The target is FAD:protein FMN transferase from Microbacterium.

Target sequence: MQQRVALEHPYDGSRAVGVWTLDAGALCASATNRRAWGDGLHHVLDARTGEPVREYAATWAVASDAMTADAVATALFFDGGPRFAERSEASWVRMRTDGSVEWSPHCEAELFV

Starting minibinder: GPEKLMTYEKDYETPSGRRLRIRIDPYAFYDEETRRYVAILKALAMYKDGDDWREVLLRVNYVVAKSRDELIRKVKEAIAKITEDFKRQFA

Here is the predicted structure of the unmutated complex.
């Protein structure tokens, strides 16, 4: 069964960063709090500093199961995330706070870049 | 279509002893609708794995300027910033 998932732009819900078409597996998405501290969204903190993560605005990961995809999407807010994703055999996309987009090699997402 | 401005490719040794290759290919065009020069920077990081290079991360950045000279300056600044960021990520 094929599913198409829009990768919603973290700063503009009327825009998409891309579309990911999945034949199998799970996709998980994560984003920094779009409203400072008040809307109940999970906040991602840098474990080294205890401060909010500032480099990445949104992440998306596809893996064989949802637990792995979720762990990878979270890890991608940190510099070690790409290595964790590779070990987890996950494909991924993330958007930096400056609007630039990064993705894993052989990622099958159609990115609007 | 977009014009390739330059080719940047440099090899680094990370503190962990791995060889990292960073390649950045900036492509420029004039956007008639916005009346601005635009560069698309396609960046690729690779690790040396035995005799082969393995891709580990792709990124795209955009740079916008009012003139071609300003565009080139901003592209060089962006290349430096991307390079430092990749070196930090893959230290």
């Amino acid at each position: 069964m094929q599913q198409r998932v829009a990768l919603e732009h973290p700063y503009d819900g009327s825009r998409a960063v891309g579309v990911w078409t999945l034949d199998a597996g799970a996709l998980c998405a994560s984003a920094t709090n779009r409203r400072a501290w008040g809307d109940g969204l999970h906040h991602v903190l840098d474990a080294r500093t205890g401060e909010p993560v500032r480099e990445y605005a949104a992440t998306w990961a596809v893996a064989s199961d949802a637990m792995t995809a979720d762990a990878v999407a979270t890890a991608l807010f940190f510099d070690g995330g790409p290595r964790f994703a590779e070990r987890s055999e996950a494909s991924w996309v993330r958007m930096r706070t400056d609007g630039s987009v990064e993705w894993s090699p052989h990622c099958e997402a159609e990115l609007f870049v | 279509g977009p014009e390739k401005l330059m080719t940047y490719e440099k090899d680094y040794e990370t503190p962990s002893g791995r060889r990292l290759r960073i390649r950045i290919d900036p492509y420029a065009f004039y956007d008639e609708e916005t009346r601005r020069y635009v560069a698309i920077l396609k960046a690729l990081a690779m690790y040396k794995d035995g005799d082969d290079w393995r891709e580990v991360l792709l990124r795209v950045n955009y740079v916008v300027a009012k003139s071609r000279d300003e565009l080139i300056r901003k592209v060089k600044e962006a290349i430096a910033k991307i390079t430092e960021d990749f070196k930090r990520q893959f230290a």

All structures and effects on binding described here come from computation, not from experiment.

## Round 1: L58A and D85H

What happens when the binder receives L58A in its fourth strand and D85H in its helix?

Predicted binding is about the same, so the starting design remains the reference, the best design so far and the base for further swaps. Ala58 keeps the backbone hydrogen bond to target Trp103 but no longer reaches Pro105. His85 trades a salt bridge with target Arg96 for a hydrogen bond to Glu102. Elsewhere, new contacts with target Glu86 may offset those lost by binder Leu57 and Arg59.

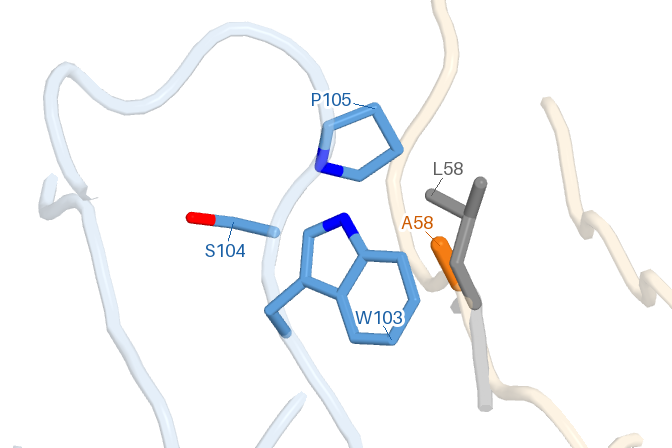
L58A near target Trp103 and Pro105, with the old side chain gray, the new one orange and target residues blue. Only one of the repeated predictions is pictured each time, with dashes for its possible hydrogen bonds; a bond that most other predictions lack is treated as absent in the text.

## Round 2: D85H and Q89I

How does D85H fare alongside a second helix swap, Q89I?

The pair is predicted to weaken binding and is dropped. His85 hydrogen-bonds to target Tyr56 and Arg96 in place of the salt bridge. Ile89 still touches target Asp79 but cannot make glutamine's hydrogen bond to Arg94. This round alone cannot divide the cost between them.

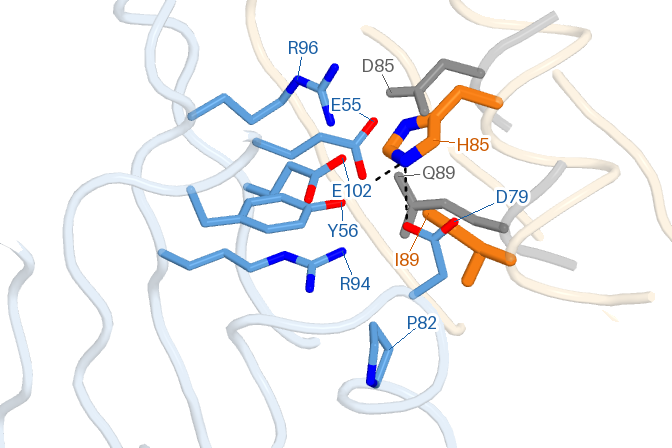
D85H and Q89I with target Tyr56, Asp79, Arg94 and Arg96.

## Round 3: R59E

What does reversing a charge in the fourth strand, R59E, do?

Predicted binding is much weaker, and the reference stands. Binder Arg59 forms a salt bridge with target Glu102 and lies against Ser100 and the similarly charged Arg96. The variant cannot be placed reliably on the target. Glutamate plausibly turns the attraction to Glu102 into repulsion.

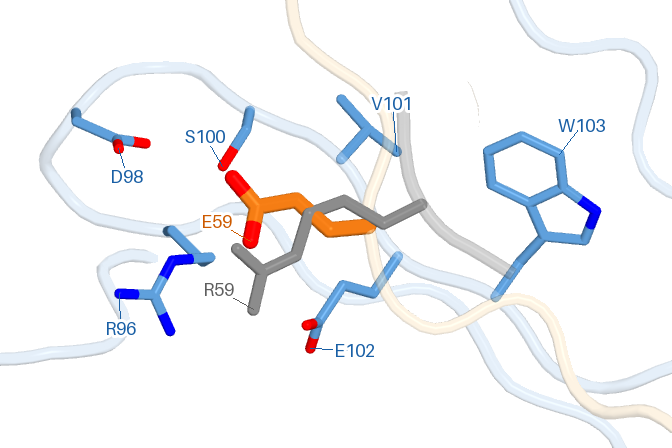
R59E overlaid on the reference's pose, near target Arg96, Ser100 and Glu102.

## Round 4: I40K and N61K

What comes of two new lysines, I40K in the third strand and N61K in the fourth?

They bring a predicted gain, and this design becomes the reference. Ile40 has no consistent target contact, whereas Lys40 hydrogen-bonds to the backbone of target Val113. Lys61 keeps asparagine's contact with target Ser100 and adds a salt bridge to Asp98 in a loop. Both long, positive side chains find polar partners, so either or both may be responsible.

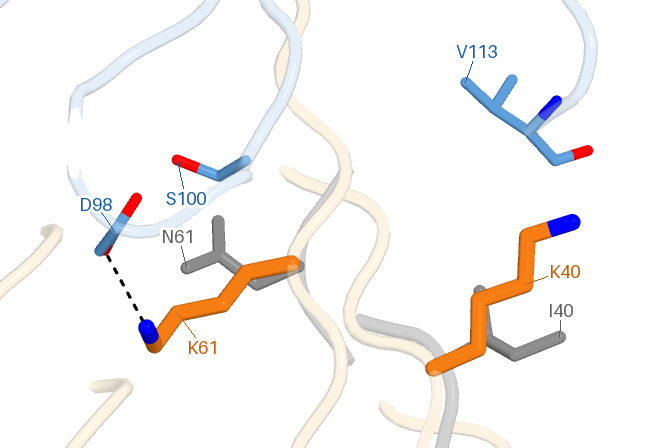
I40K and N61K with target Asp98, Ser100 and Val113.

## Round 5: Y62G

How does the design respond when Y62G removes a ring from the fourth strand?

The swap is predicted to impair binding severely and is not kept. Binder Tyr62 only grazes target Val113, yet the variant has no dependable bound arrangement. That contact hardly explains the loss. Glycine may instead loosen the strand or deprive the binder's fold of support.

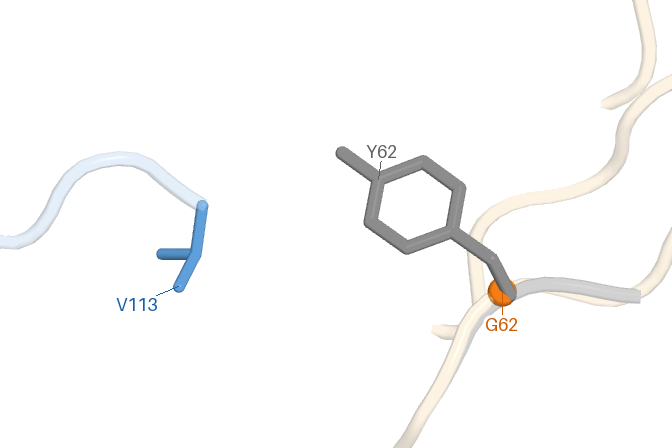
Y62G superimposed on the reference's pose, beside target Val113.

## Round 6: R88A and Q89R

What if R88A and Q89R move an arginine one place along the helix?

The result is a large predicted loss, leaving the reference unchanged. In the reference, binder Arg88 forms salt bridges with target Glu55 and Asp79, while Gln89 hydrogen-bonds to target Tyr56 and Arg94. The variant's placement is uncertain. Neighboring helix residues point in different directions, so Arg89 may be unable to stand in for Arg88.

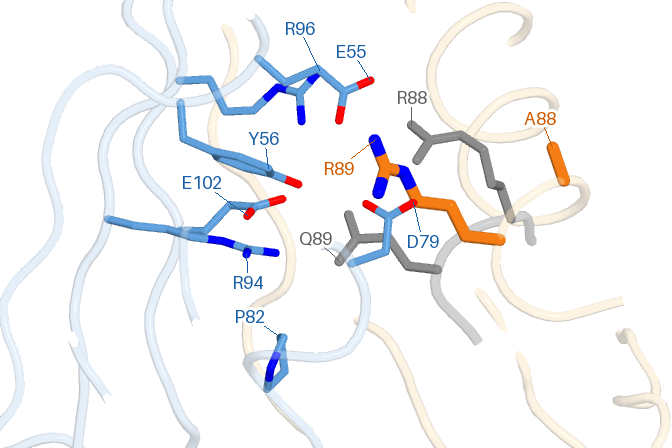
R88A and Q89R laid over the reference's pose, with target Glu55, Tyr56, Asp79 and Arg94.

## Round 7: L57F and V60M

How do two larger nonpolar residues, L57F and V60M, affect the fourth strand's binding?

Predicted binding is far weaker, and neither is retained. Leu57 rests against target Trp92 and Glu102. Val60 pairs its backbone with target Val101 and touches Trp103 and Val113. No trustworthy complex emerges for the variant, so crowding at either position is only a possible explanation.

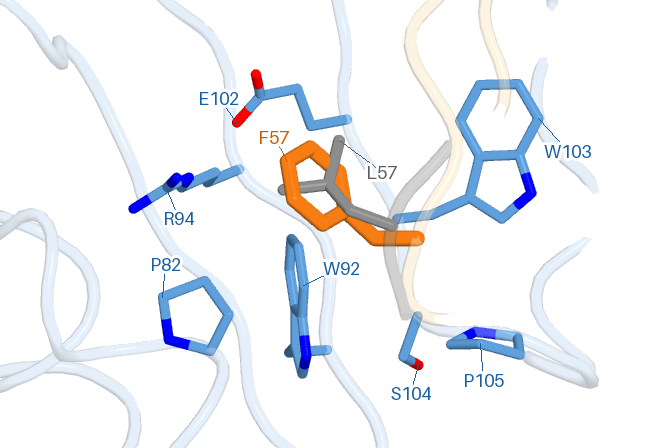
L57F with target Pro82, Trp92 and Glu102.

## Round 8: Q89I

What does the helix swap Q89I do by itself?

It is predicted to strengthen binding and joins the two lysines in the reference. Ile89 gives up hydrogen bonds to target Tyr56 and Arg94, stays against Asp79 and reaches Pro82, which binder Leu57 now also touches. Nonpolar contact with the proline ring appears to outweigh the lost bonds. This casts suspicion on D85H in round 2, although the background differs.

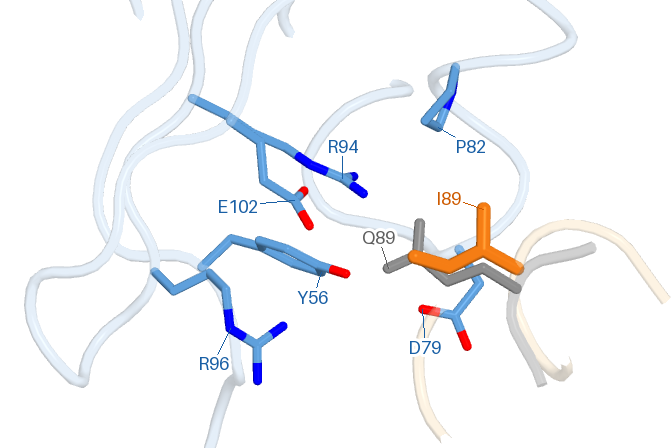
Q89I among target Tyr56, Asp79, Pro82 and Arg94.

## Round 9: R88E

What follows from a charge reversal in the helix, R88E?

A large predicted loss follows, so Arg88 stays. Its salt bridges to target Glu55 and Asp79 disappear, and Glu88 merely brushes Asp79. The binder shifts, and its Lys61 loses contact with target Ser100. These two acidic loop residues seem to call for a positive partner, consistent with round 6.

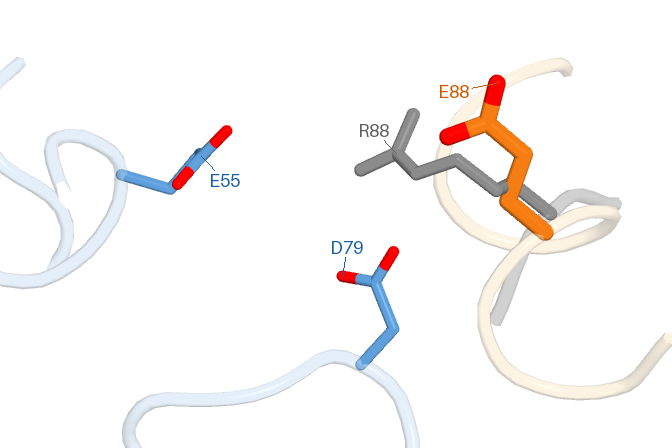
R88E with target Glu55 and Asp79.

## Round 10: L58A and R59M

How do the adjacent strand swaps L58A and R59M fare together?

They are predicted to weaken binding greatly and are discarded. Ala58 holds the backbone bond to target Trp103 but loses Pro105. Met59 still lies along target Arg96 and Glu102, without the salt bridge or the Ser100 contact. The missing charge is a likely cause given round 3, though neither swap is isolated here.

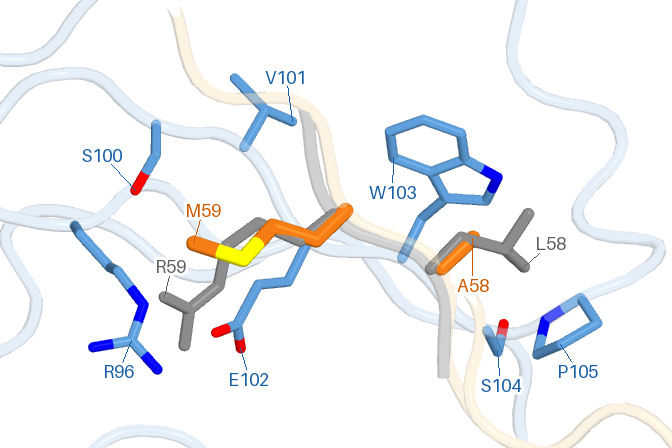
L58A and R59M with target Arg96, Glu102, Trp103 and Pro105.

## Round 11: L58V and D85E

What is the effect of two conservative swaps, L58V in the strand and D85E in the helix?

Predicted binding is weaker, and the reference holds. Val58 retains leucine's contacts with target Trp103 and Pro105, and Glu85 retains the salt bridge to target Arg96. Binder Lys81 and Arg88 even cease to sit near that like charge. The contacts do not account for this loss.

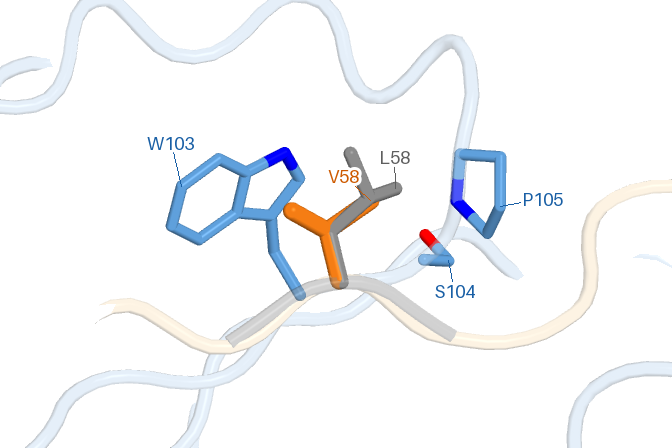
L58V beside target Trp103, Ser104 and Pro105.

## Round 12: L58F and R59V

What happens with L58F and R59V in the fourth strand?

Predicted binding falls sharply, and both are set aside. In the reference, these positions bond to the backbone of target Trp103 and form the salt bridge with Glu102. The variant has no reliable position on the target. Valine cannot supply that salt bridge, although the bulky phenylalanine may also contribute.

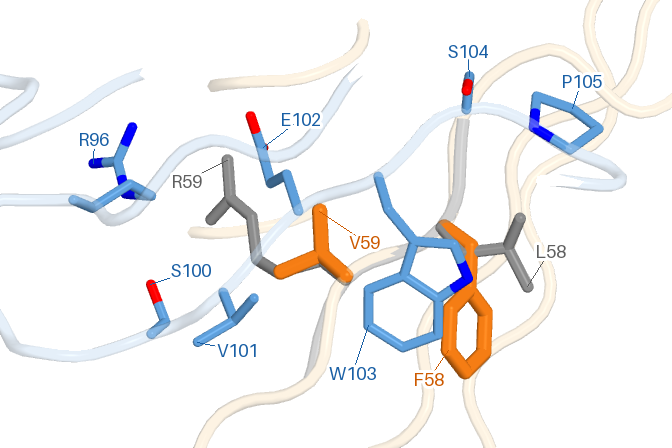
L58F and R59V overlaid on the reference's pose, near target Glu102, Trp103 and Pro105.

## Round 13: D85H

What does D85H do as the only swap?

It is predicted to impair binding heavily, so Asp85 remains. Hydrogen bonds to target Tyr56 and Arg96 replace the Arg96 salt bridge, and binder Arg88 fits less closely against target Asp79. A mostly neutral histidine seems a poor substitute at this helix position, even though aspartate lies near the target's negative Glu55.

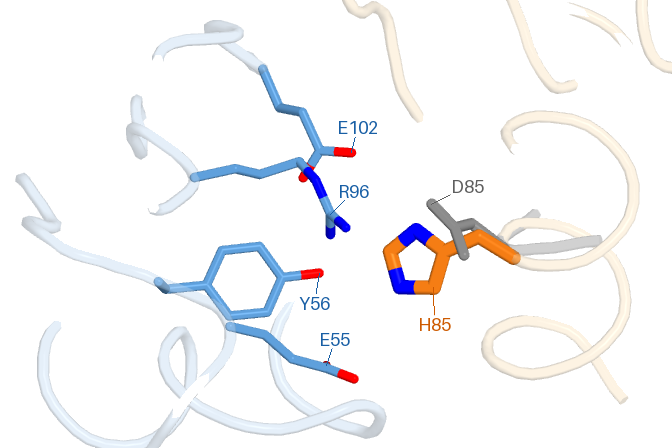
D85H with target Glu55, Tyr56 and Arg96.

## Round 14: K40H and I89L

Where do K40H in the third strand and I89L in the helix lead?

They lead to a large predicted loss and are not carried forward. Lys40 reaches the backbone of target Val113, and Ile89 sits against target Asp79 and Pro82. The variant's binding geometry is unresolved. Histidine's shorter reach, leucine's different branching, or both could matter.

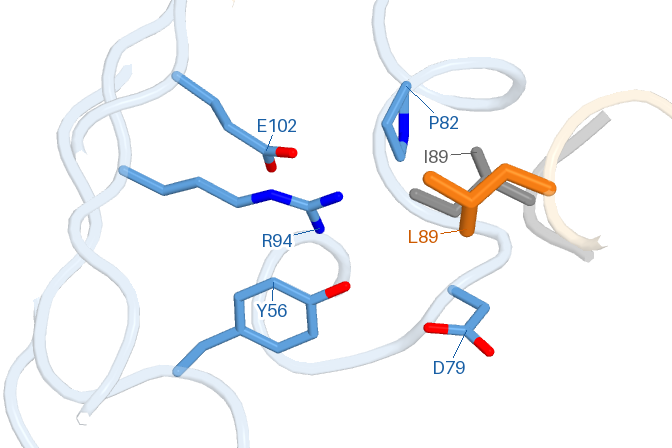
I89L near target Asp79 and Pro82.

## Round 15: V60A

How does trimming a fourth-strand side chain with V60A affect the design?

Predicted binding is essentially unchanged, and the reference keeps valine. Ala60 preserves the backbone hydrogen bond to target Val101 and still touches Trp103 and Val113. Backbone pairing probably matters more here than valine's extra carbons.

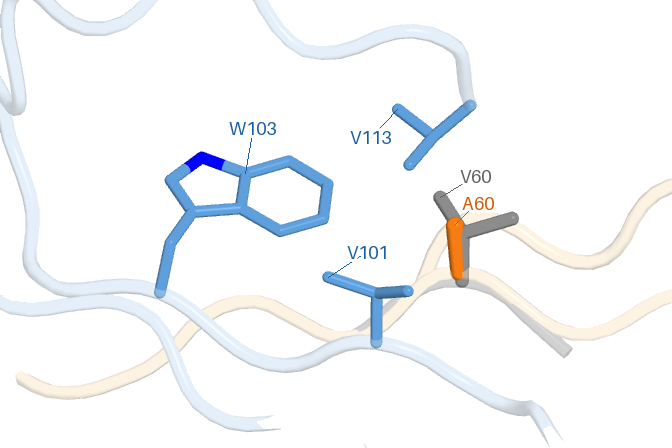
V60A with target Val101, Trp103 and Val113.

## Round 16: L57M and L58A

What results from replacing two neighboring strand leucines through L57M and L58A?

The pair is predicted to improve binding and enters the reference. Met57 keeps contact with target Trp92 and Glu102 but leaves Pro82, which binder Phe90 now meets. Ala58 retains the backbone bond to target Trp103 while losing Pro105. Binder Arg88 also no longer lies near target Arg96. The swaps may let the helix settle more favorably.

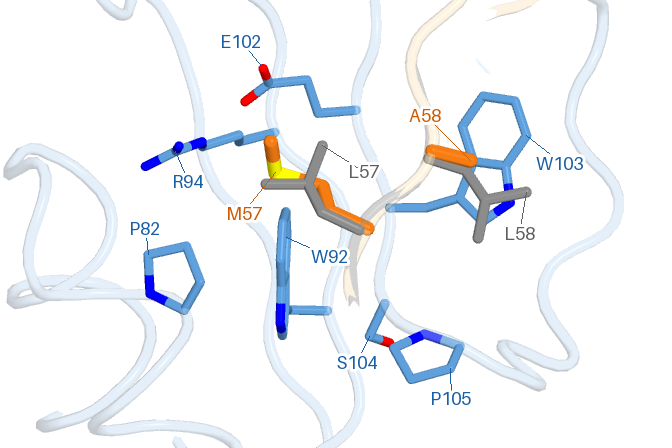
L57M and L58A with target Pro82, Trp92, Glu102 and Trp103.

## Round 17: M57L

What if M57L restores one leucine while Ala58 stays?

Predicted binding is much weaker, so Met57 is kept. Leucine touches the same target residues, Trp92 and Glu102, but binder Phe90 loses target Pro82. This isolates methionine's value in this background. Its flexible, unbranched chain may leave room for the Phe90 contact.

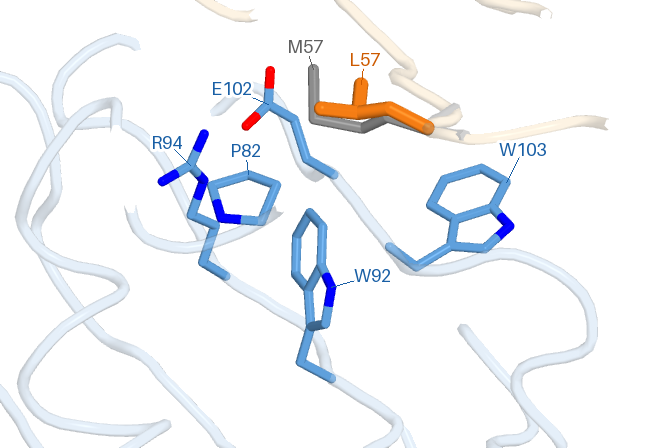
M57L beside target Pro82, Trp92 and Glu102.

## Round 18: E55Q and A58L

How does restoring the other leucine, A58L, fare with E55Q in the same strand?

The combination gives a large predicted loss, and the reference stays. Binder Gln55 touches target Pro105 just as glutamate does, and Leu58 matches alanine's contacts with target Trp103. Binder Arg88 again comes near the positive target Arg96, but the contacts explain little of so large a change, and neither swap can be singled out.

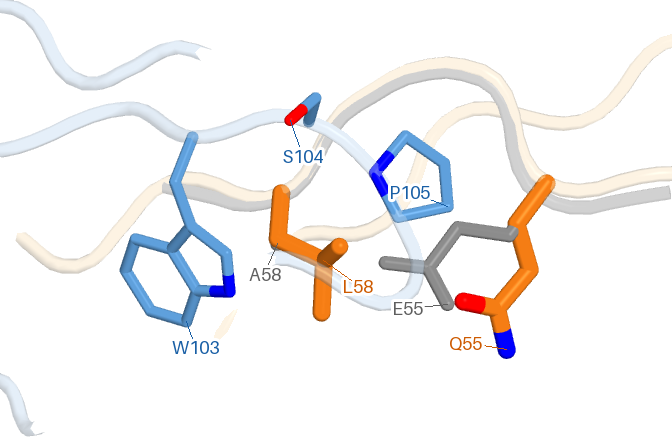
E55Q and A58L with target Trp103, Ser104 and Pro105.

## The resulting design

The best design is the reference from round 16, carrying I40K, L57M, L58A, N61K and Q89I. Its predicted binding is far stronger than the starting design's, and its interface is modelled with confidence.

Final sequence: GPEKLMTYEKDYETPSGRRLRIRIDPYAFYDEETRRYVAKLKALAMYKDGDDWREVMARVKYVVAKSRDELIRKVKEAIAKITEDFKRIFA

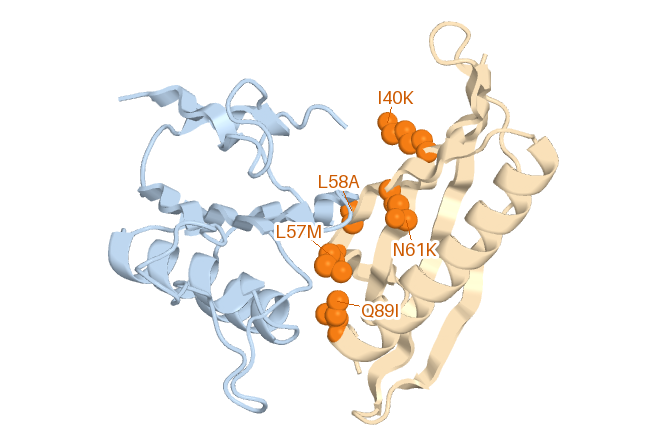
The whole final complex, with the target pale blue, the binder pale orange and side chains that differ from the start as orange spheres.

## What this target wants

The predictions favor a binder strand whose backbone, at positions 58 and 60, pairs with target Trp103 and Val101. Small side chains suffice there: alanine at 58, and valine or alanine at 60. Next to Ala58, methionine is preferred over leucine at 57, against target Trp92. In the helix, isoleucine is favored over glutamine at 89, while neighboring Phe90 covers target Pro82.

The predictions also favor matched charges: binder Arg59 with target Glu102, Asp85 with target Arg96, and Arg88 with target Glu55 and Asp79. Lysines at 40 and 61, favored as a pair, extend the interface to target Val113 and Asp98.

Changes to avoid are removing or reversing the charges at binder positions 59, 85 and 88, and placing glycine at 62. Larger residues at 57, 58 and 60 also deserve caution, although those predicted losses all come from paired swaps.